# Shaping a minibinder for a HIT domain protein

The target, a HIT domain-containing protein from Verrucomicrobiae: MVFHLGMEFQLHPRLAAGGFELGQVDSCRVLLKNHASFPWILIVPEVADGIEDLHQLDERRYAEVVGLIRRVSLFVADYFRPEKLNVGCIGNMVRQMHIHVVGRNSDDPAWPSTVWAYEGKSAYAPEAIRVAAREALGLE

The starting binder, 65 residues long: MTFAEILLKLIDKYQKMAKTEENRKKLSKLISKVRMTILQGGDIEKLKKIAKEFIDFVEKHILNQ

Predicted complex (target, then binder):
């Protein structure tokens, strides 16, 4: 077996530690953020190091990633019925490209602020959402 | 079917019967509460509270619309 150094995508340790992997589709990892106060999905496109922001994707890959952002947004909206969605690609601390899709409600603990810097943690039970997300998004 | 799954199906059924956007939004909020409760571990006492809120809402606002 030929080992191809640098060909294999490595999920950033802080993203891996901060979430539960729901699966993958379109060469993107899809994770549930470990913060049960918010229905919070991360999309991590499998791209080369140094590609950190969406504009750096070529046209074909950009369209593919944006299409997945839409599909994940639809899933969150339908499954969790939030009042609003927040979608963002931040990356100031963890530079590996990842897109947040977060359901927001006026009674959530960060309202009306964004959740990107929210420090709280809470226990979660990912089993039901894993099943639903895998079916809705075609995750493997 | 679990208690939560039955509750979700009932809320969805009555949401389709609601005649006002206000009532549909309230029922959608109850669905949201069930989904968040499941995500947070499925506390049966929280699910029972949501079911009581749902029943009271239907009796007051849907069956009388």
């Amino acid at each position: 077996m030929v080992f191809h150094l640098g060909m294999e995508f490595q999920l950033h340790p802080r993203l891996a530690a901060g979430g539960f992997e729901l699966g993958q589709v379109d060469s993107c990892r899809v994770l549930l953020k470990n913060h049960a106060s918010f229905p919070w999905i991360l999309i991590v496109p499998e791209v080369a190091d140094g590609i950190e922001d969406l504009h750096q994707l070529d046209e074909r890959r950009y369209a593919e990633v944006v299409g997945l952002i839409r599909r994940v947004s639809l899933f969150v909206a339908d499954y969790f019925r939030p009042e609003k969605l927040n979608v963002g690609c931040i990356g100031n601390m963890v530079r590996q490209m990842h897109i947040h899709v977060v359901g927001r409600n006026s009674d959530d603990p960060a309202w009306p602020s964004t959740v990107w810097a929210y420090e709280g943690k809470s226990a979660y039970a990912p089993e039901a959402i894993r099943v639903a997300a895998r079916e809705a998004l075609g995750l493997e | 079917m679990t208690f939560a799954e039955i509750l979700l199906k009932l809320i969805d059924k009555y949401q389709k019967m609601a005649k006002t956007e206000e009532n549909r939004k309230k029922l959608s909020k109850l669905i949201s509460k069930v989904r968040m409760t499941i995500l947070q571990g499925g506390d049966i006492e929280k699910l029972k509270k949501i079911a009581k809120e749902f029943i009271d809402f239907v009796e007051k606002h849907i069956l009388n619309q």

The site on the target includes helical Y79, F80 and A128, strand residues G103 and R104, and loops carrying A36 to P39, R81, P82, N105, D107 and S122 to A125. The binder meets it mainly with helix 2.

Every structure and effect described here comes from computer prediction, not measurement. Each mutant is built on the template, meaning the best design so far, and compared with it. All swaps are in the binder, and target residues are labelled as such.

## Helix 2 and the target's Y79 to R81 stretch

Q: S28 grazes target R81, and I38 grazes target A125 and A128. Is S28N with I38Q a predicted gain or loss for binding?

A: Seemingly a gain, and this mutant becomes the template. N28 lies against target R81 and hydrogen-bonds to it, while Q38 stays peripheral. Binder D12 also forms a salt bridge with that arginine as Q15 loses its hydrogen bond to it. Better pairing around the arginine may help, though neither swap is tested alone.

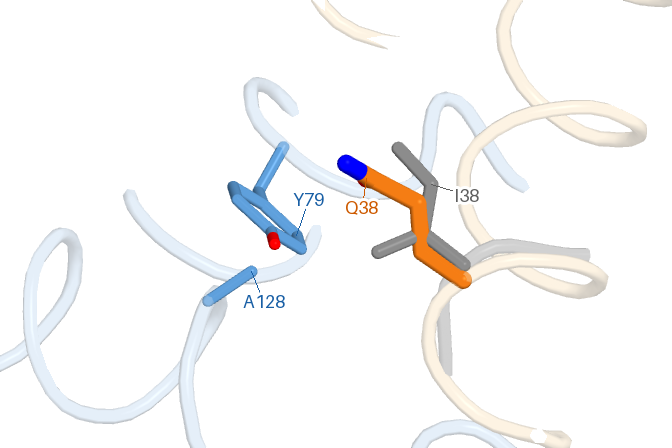
I38Q near target Y79 and A128, with the old side chain gray, the new one orange and target residues blue. In every panel, a dashed line is a polar contact in that particular model; a bond that most other predictions lack is treated as absent in the text.

Q: I31 rests against target R81. L39 touches target L32, A36 and F80, and its backbone bonds to that of target A125. Do I31V and L39E together raise predicted binding?

A: They don't; they lower it. V31 keeps its contact. E39 hydrogen-bonds to target Y79 and the backbones of E127 and I129, but leaves its nonpolar neighbors, and binder D12 loses its salt bridge. The new bonds may not repay the cost of partly burying a charge.

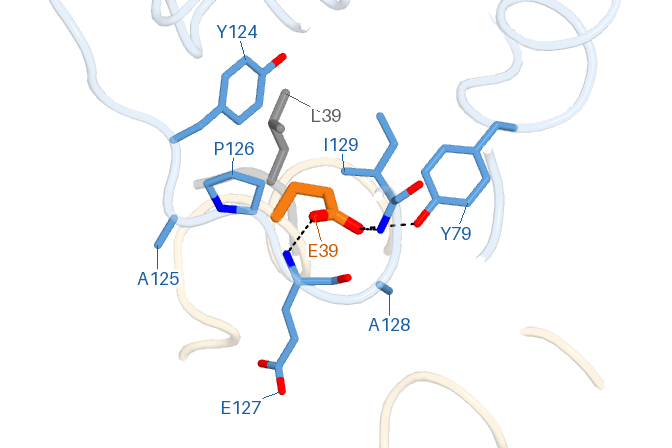
L39E with target Y79 and Y124 through I129.

Q: R35 hydrogen-bonds to target Y79 through both that residue's backbone and side chain, and leans on target F80. M36 covers target S37, F38, P39 and F80. Q38 skims the site's edge, and Q40 bonds to the backbone of target A36. What's the computed verdict on R35Y, M36V, Q38F and Q40F together?

A: Unfavorable: much weaker predicted binding. The mutant cannot be placed reliably on the target, so no one swap can be blamed.

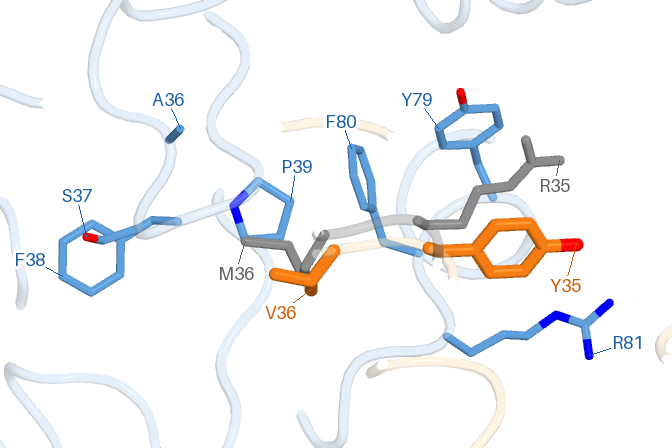
R35Y and M36V laid onto the template's pose, near target A36 to P39 and Y79 to R81.

Q: N28 hydrogen-bonds to target R81. Would N28Q be expected to lose grip?

A: Yes, its predicted grip loosens. Q28 still touches the arginine but no longer bonds to it, although binder Q15 regains its bond. One extra methylene probably carries the amide out of position.

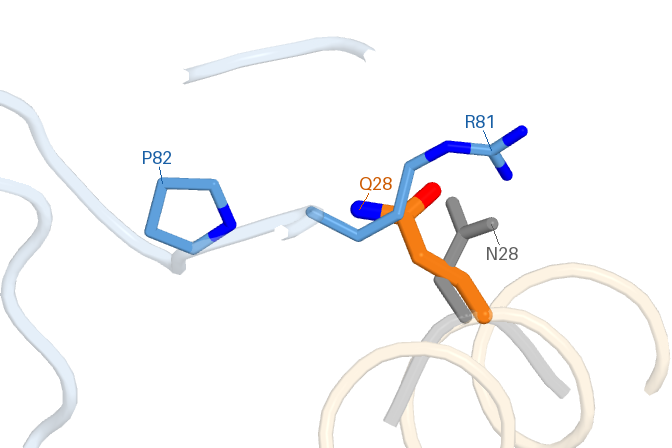
N28Q beside target R81 and P82.

Q: R35 lies along target Y79 and F80, hydrogen-bonding to the tyrosine. Does R35Q improve predicted affinity?

A: No, predicted affinity drops sharply. Q35 keeps the backbone bond and touches both rings, but loses the bond to the tyrosine's side chain. Arginine's reach and its flat, charged tip, well suited to aromatic neighbors, appear to matter.

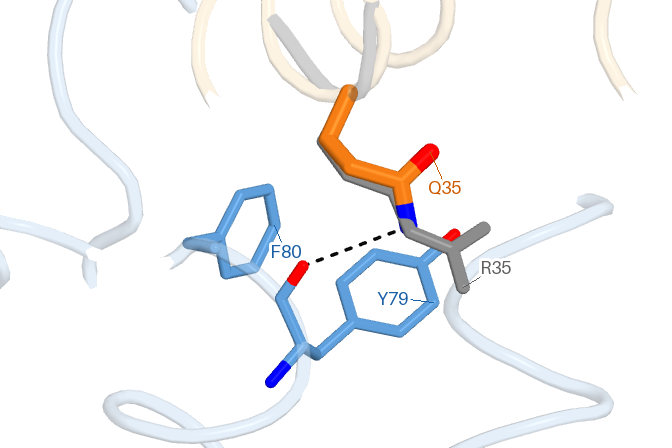
R35Q against target Y79 and F80.

Q: M36 nestles against target S37, F38, P39 and F80. Does M36E retain, exceed or fall short of the template's predicted binding?

A: It falls short. E36 leaves that patch and only brushes target N105, while binder Q40 loses its hydrogen bond. A carboxylate is likely a poor substitute for flexible, nonpolar methionine among these rings.

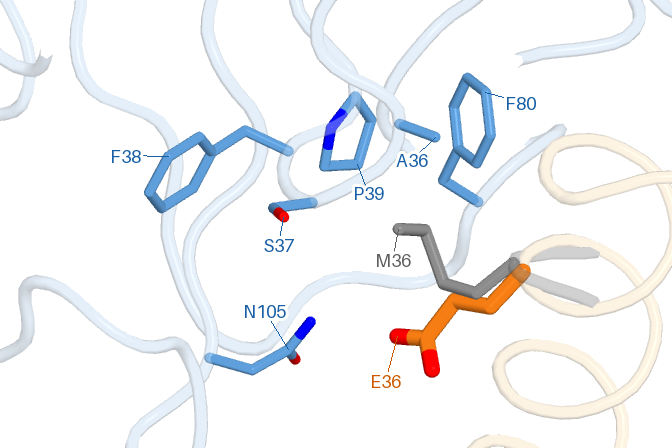
M36E near target A36 to P39, F80 and N105.

## Binder positions 32 and 39 and their surroundings

Q: N28 bonds to target R81, S32 to the backbone of target F80, and R35 to target Y79, while L39 touches target L32, A36 and F80. Are N28I, S32D, R35I and L39R together a predicted gain or loss?

A: Seemingly a large loss, with no dependable binding arrangement. Removing R35 may be enough to explain it, but the other swaps could contribute.

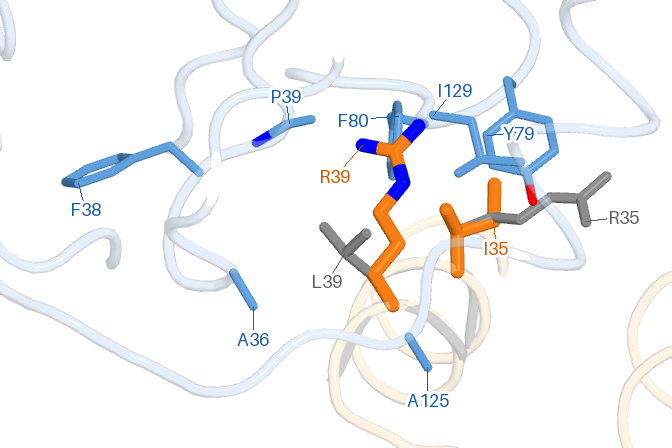
L39R and R35I laid onto the template's pose, near target A36, Y79, F80 and A125.

Q: S32 bonds to the backbone of target F80 and touches target R81. Does S32W raise predicted binding?

A: It does, and this mutant becomes the template. W32 gives up the hydrogen bond but spreads across target P39, F80, P82, G103, R104 and N105. Binder K29 now bonds to target N105 too. The broad indole ring seems to fill space that serine leaves empty.

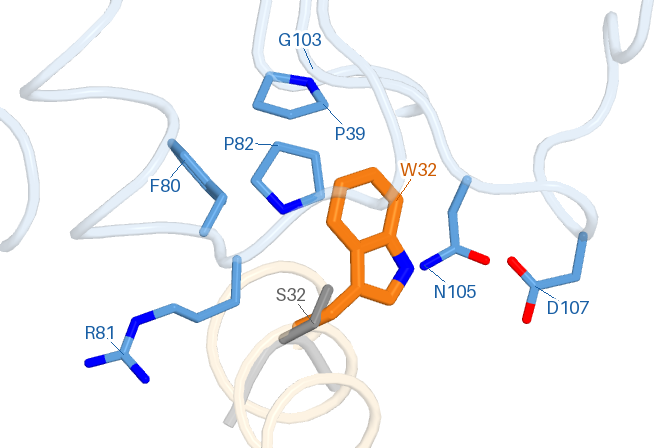
S32W among target P39, F80, P82, G103 and N105.

Q: W32 spans the surface from target P39 to N105, and L39 touches target A36 and F80. What's the computed verdict on W32I with L39Y?

A: Unfavorable: far weaker predicted binding, and no trustworthy placement. Isoleucine probably cannot cover the indole's footprint, and tyrosine may crowd position 39, but the effects cannot be separated.

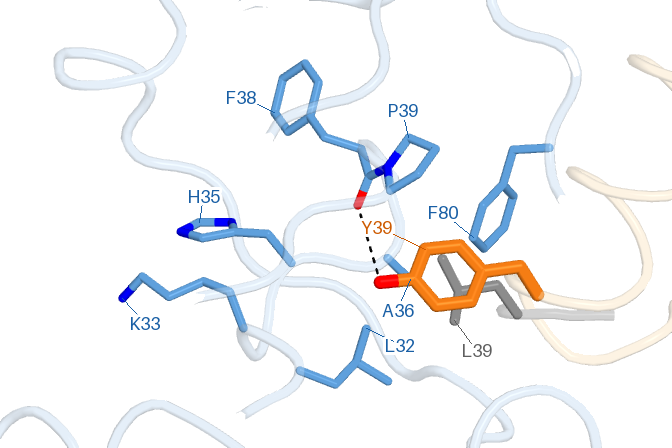
L39Y near target L32, H35, A36, F38, P39 and F80.

Q: I44, in helix 3, has no lasting contact with the target. Would I44L be expected to lose grip?

A: No, its predicted grip stays about the same, and the template is unchanged. L44 also stays clear of the target, as fits a conservative swap away from the interface.

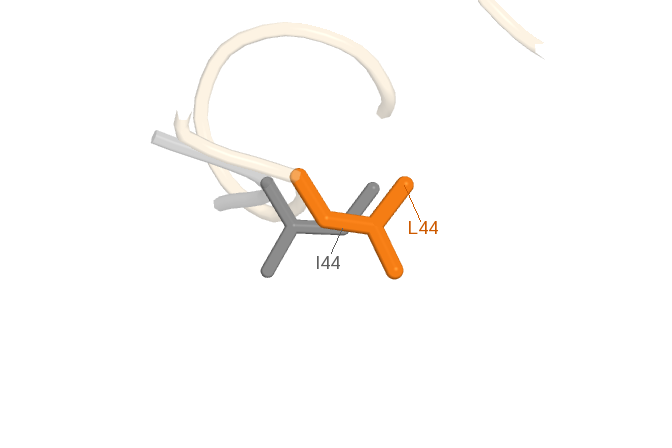
I44L, with no target residue close enough to draw.

Q: K29 bonds to target N105 and forms a salt bridge with target D107. L39 touches target A36 and F80. Do K29E and L39F together improve predicted affinity?

A: No, predicted affinity drops. F39 adds contact with target L32 and Y124, but E29 disengages. Binder W32 gains a bond to target D107 and loses touch with target R104. Reversing the charge near an aspartate is a plausible cause, though the phenylalanine may share responsibility.

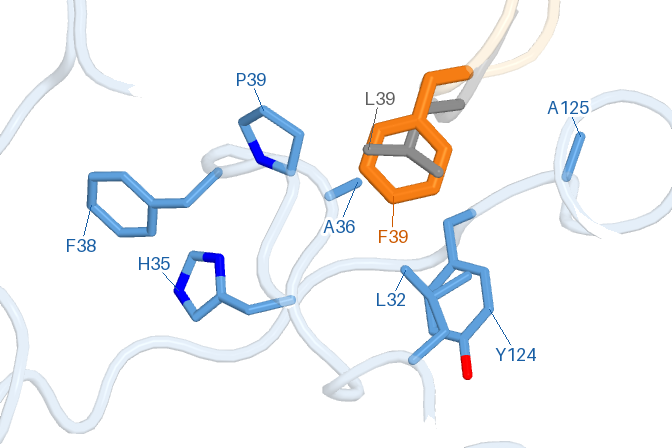
L39F near target L32, A36, F38, Y124 and A125.

Q: N28 engages target R81, K29 target N105 and D107, W32 the surface around target P82, and R35 target Y79. Does a mutant with N28Y, K29Y, W32E and R35L retain, exceed or fall short of the template's predicted binding?

A: It falls far short, and its position on the target is uncertain. Replacing so many interacting side chains probably leaves too little to orient the helix.

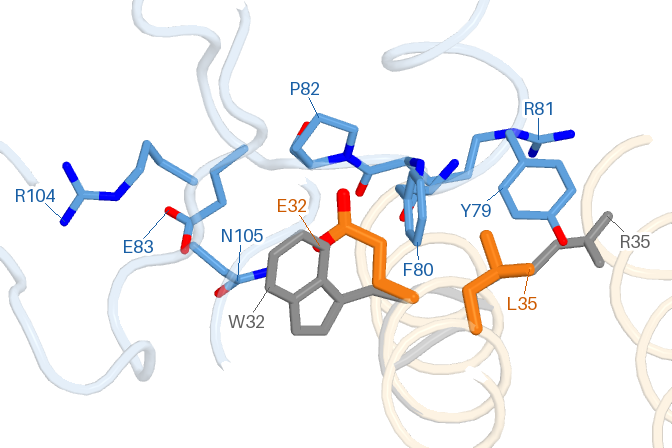
W32E and R35L laid onto the template's pose, near target Y79 to E83, R104 and N105.

## The target's Y124 loop and neighboring Y79

Q: Q15 grazes target R81. L39 touches target A36 and F80 and shares a backbone bond with target A125. F54 and I55, in helix 3, make no steady target contact. Are Q15Y, L39A, F54N and I55A together a predicted gain or loss?

A: Seemingly a gain, and all four swaps enter the template. A39 keeps the backbone bond and now rests against target Y124. Y15 remains marginal, and N54 and A55 stay off the target. Alanine may let the helix settle more comfortably, but the contacts do not reveal which swap helps.

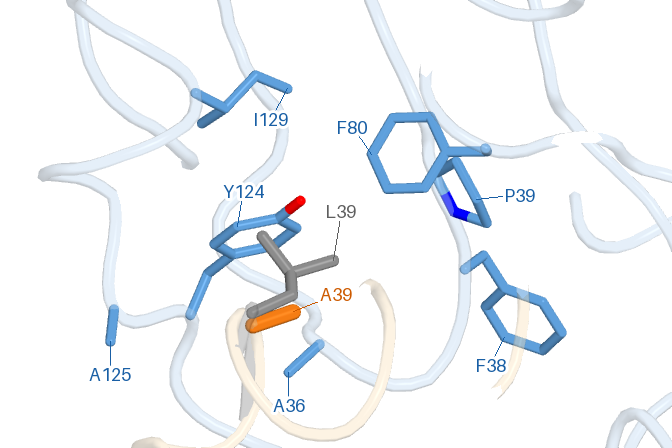
L39A near target A36, F80, Y124 and A125.

Q: I31 leans on target R81, and A39 on target Y124. Do I31E and A39V together raise predicted binding?

A: They don't; they lower it greatly. E31 touches the arginine without forming a salt bridge, V39 adds contact with target F80, and binder K29 loses its bridge to target D107. Branched valine may nudge the helix, or glutamate may suit position 31 poorly.

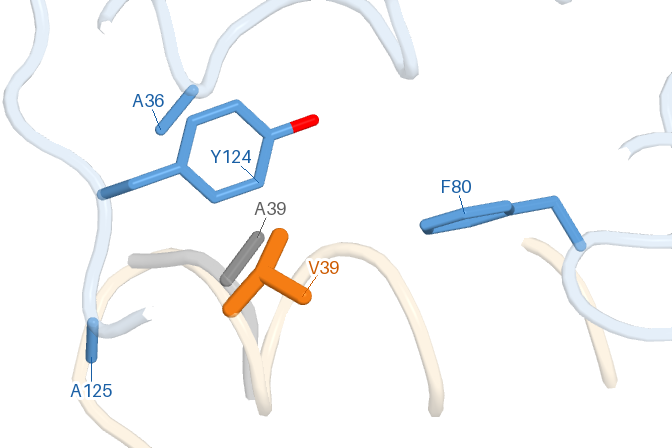
A39V among target A36, F80, Y124 and A125.

Q: R35 still hydrogen-bonds to target Y79 and lies against target F80. What's the computed verdict on R35V?

A: Unfavorable: much weaker predicted binding. V35 touches both rings but makes no hydrogen bond. As with glutamine, merely touching them seems insufficient.

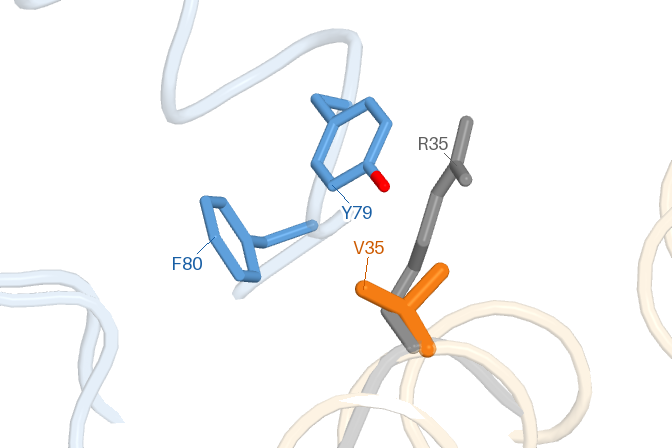
R35V against target Y79 and F80.

Q: D12 forms a salt bridge with target R81, R35 bonds to target Y79, Q38 skims the edge, and A39 meets target Y124. Would a mutant with D12S, R35I, Q38N and A39L be expected to lose grip?

A: Yes, its predicted grip loosens greatly. S12 and N38 make no steady contact, and I35 touches only target F80. L39 reaches target F80 and I129 as well as Y124, but this apparently cannot offset the lost polar interactions.

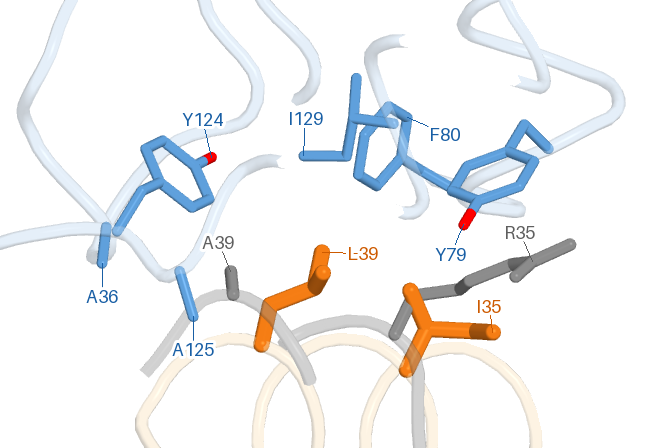
A39L and R35I near target Y79, F80, Y124, A125 and I129.

## What this target wants

The best design carries Q15Y, S28N, S32W, I38Q, L39A, F54N and I55A. It is predicted to bind far better than the starting binder, with a confidently modelled interface.

Its sequence: MTFAEILLKLIDKYYKMAKTEENRKKLNKLIWKVRMTQAQGGDIEKLKKIAKENADFVEKHILNQ

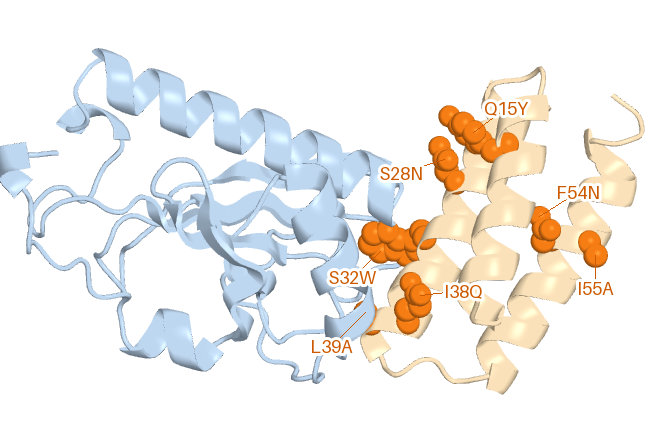
The whole final complex, with the target pale blue, the binder pale orange and side chains that differ from the start as orange spheres.

The predictions favor an interface carried by binder helix 2. Single swaps give the clearest guidance: arginine at 35 to bond to target Y79, tryptophan at 32 to cover the surface between target P39 and N105, methionine at 36 against target F38, P39 and F80, and asparagine at 28 to meet target R81.

Less certainly, they favor alanine at 39, whose backbone bonds to target A125, and isoleucine at 31 beside target R81. Charges pair at the edges, binder D12 with target R81 and binder K29 with target D107, while binder Q40 bonds to the backbone of target A36.

The predictions argue against replacing R35, lengthening N28 to glutamine or putting glutamate at 36. Acidic residues at 29, 31 or 39, and bulkier ones at 39, also fare poorly, though only alongside other swaps.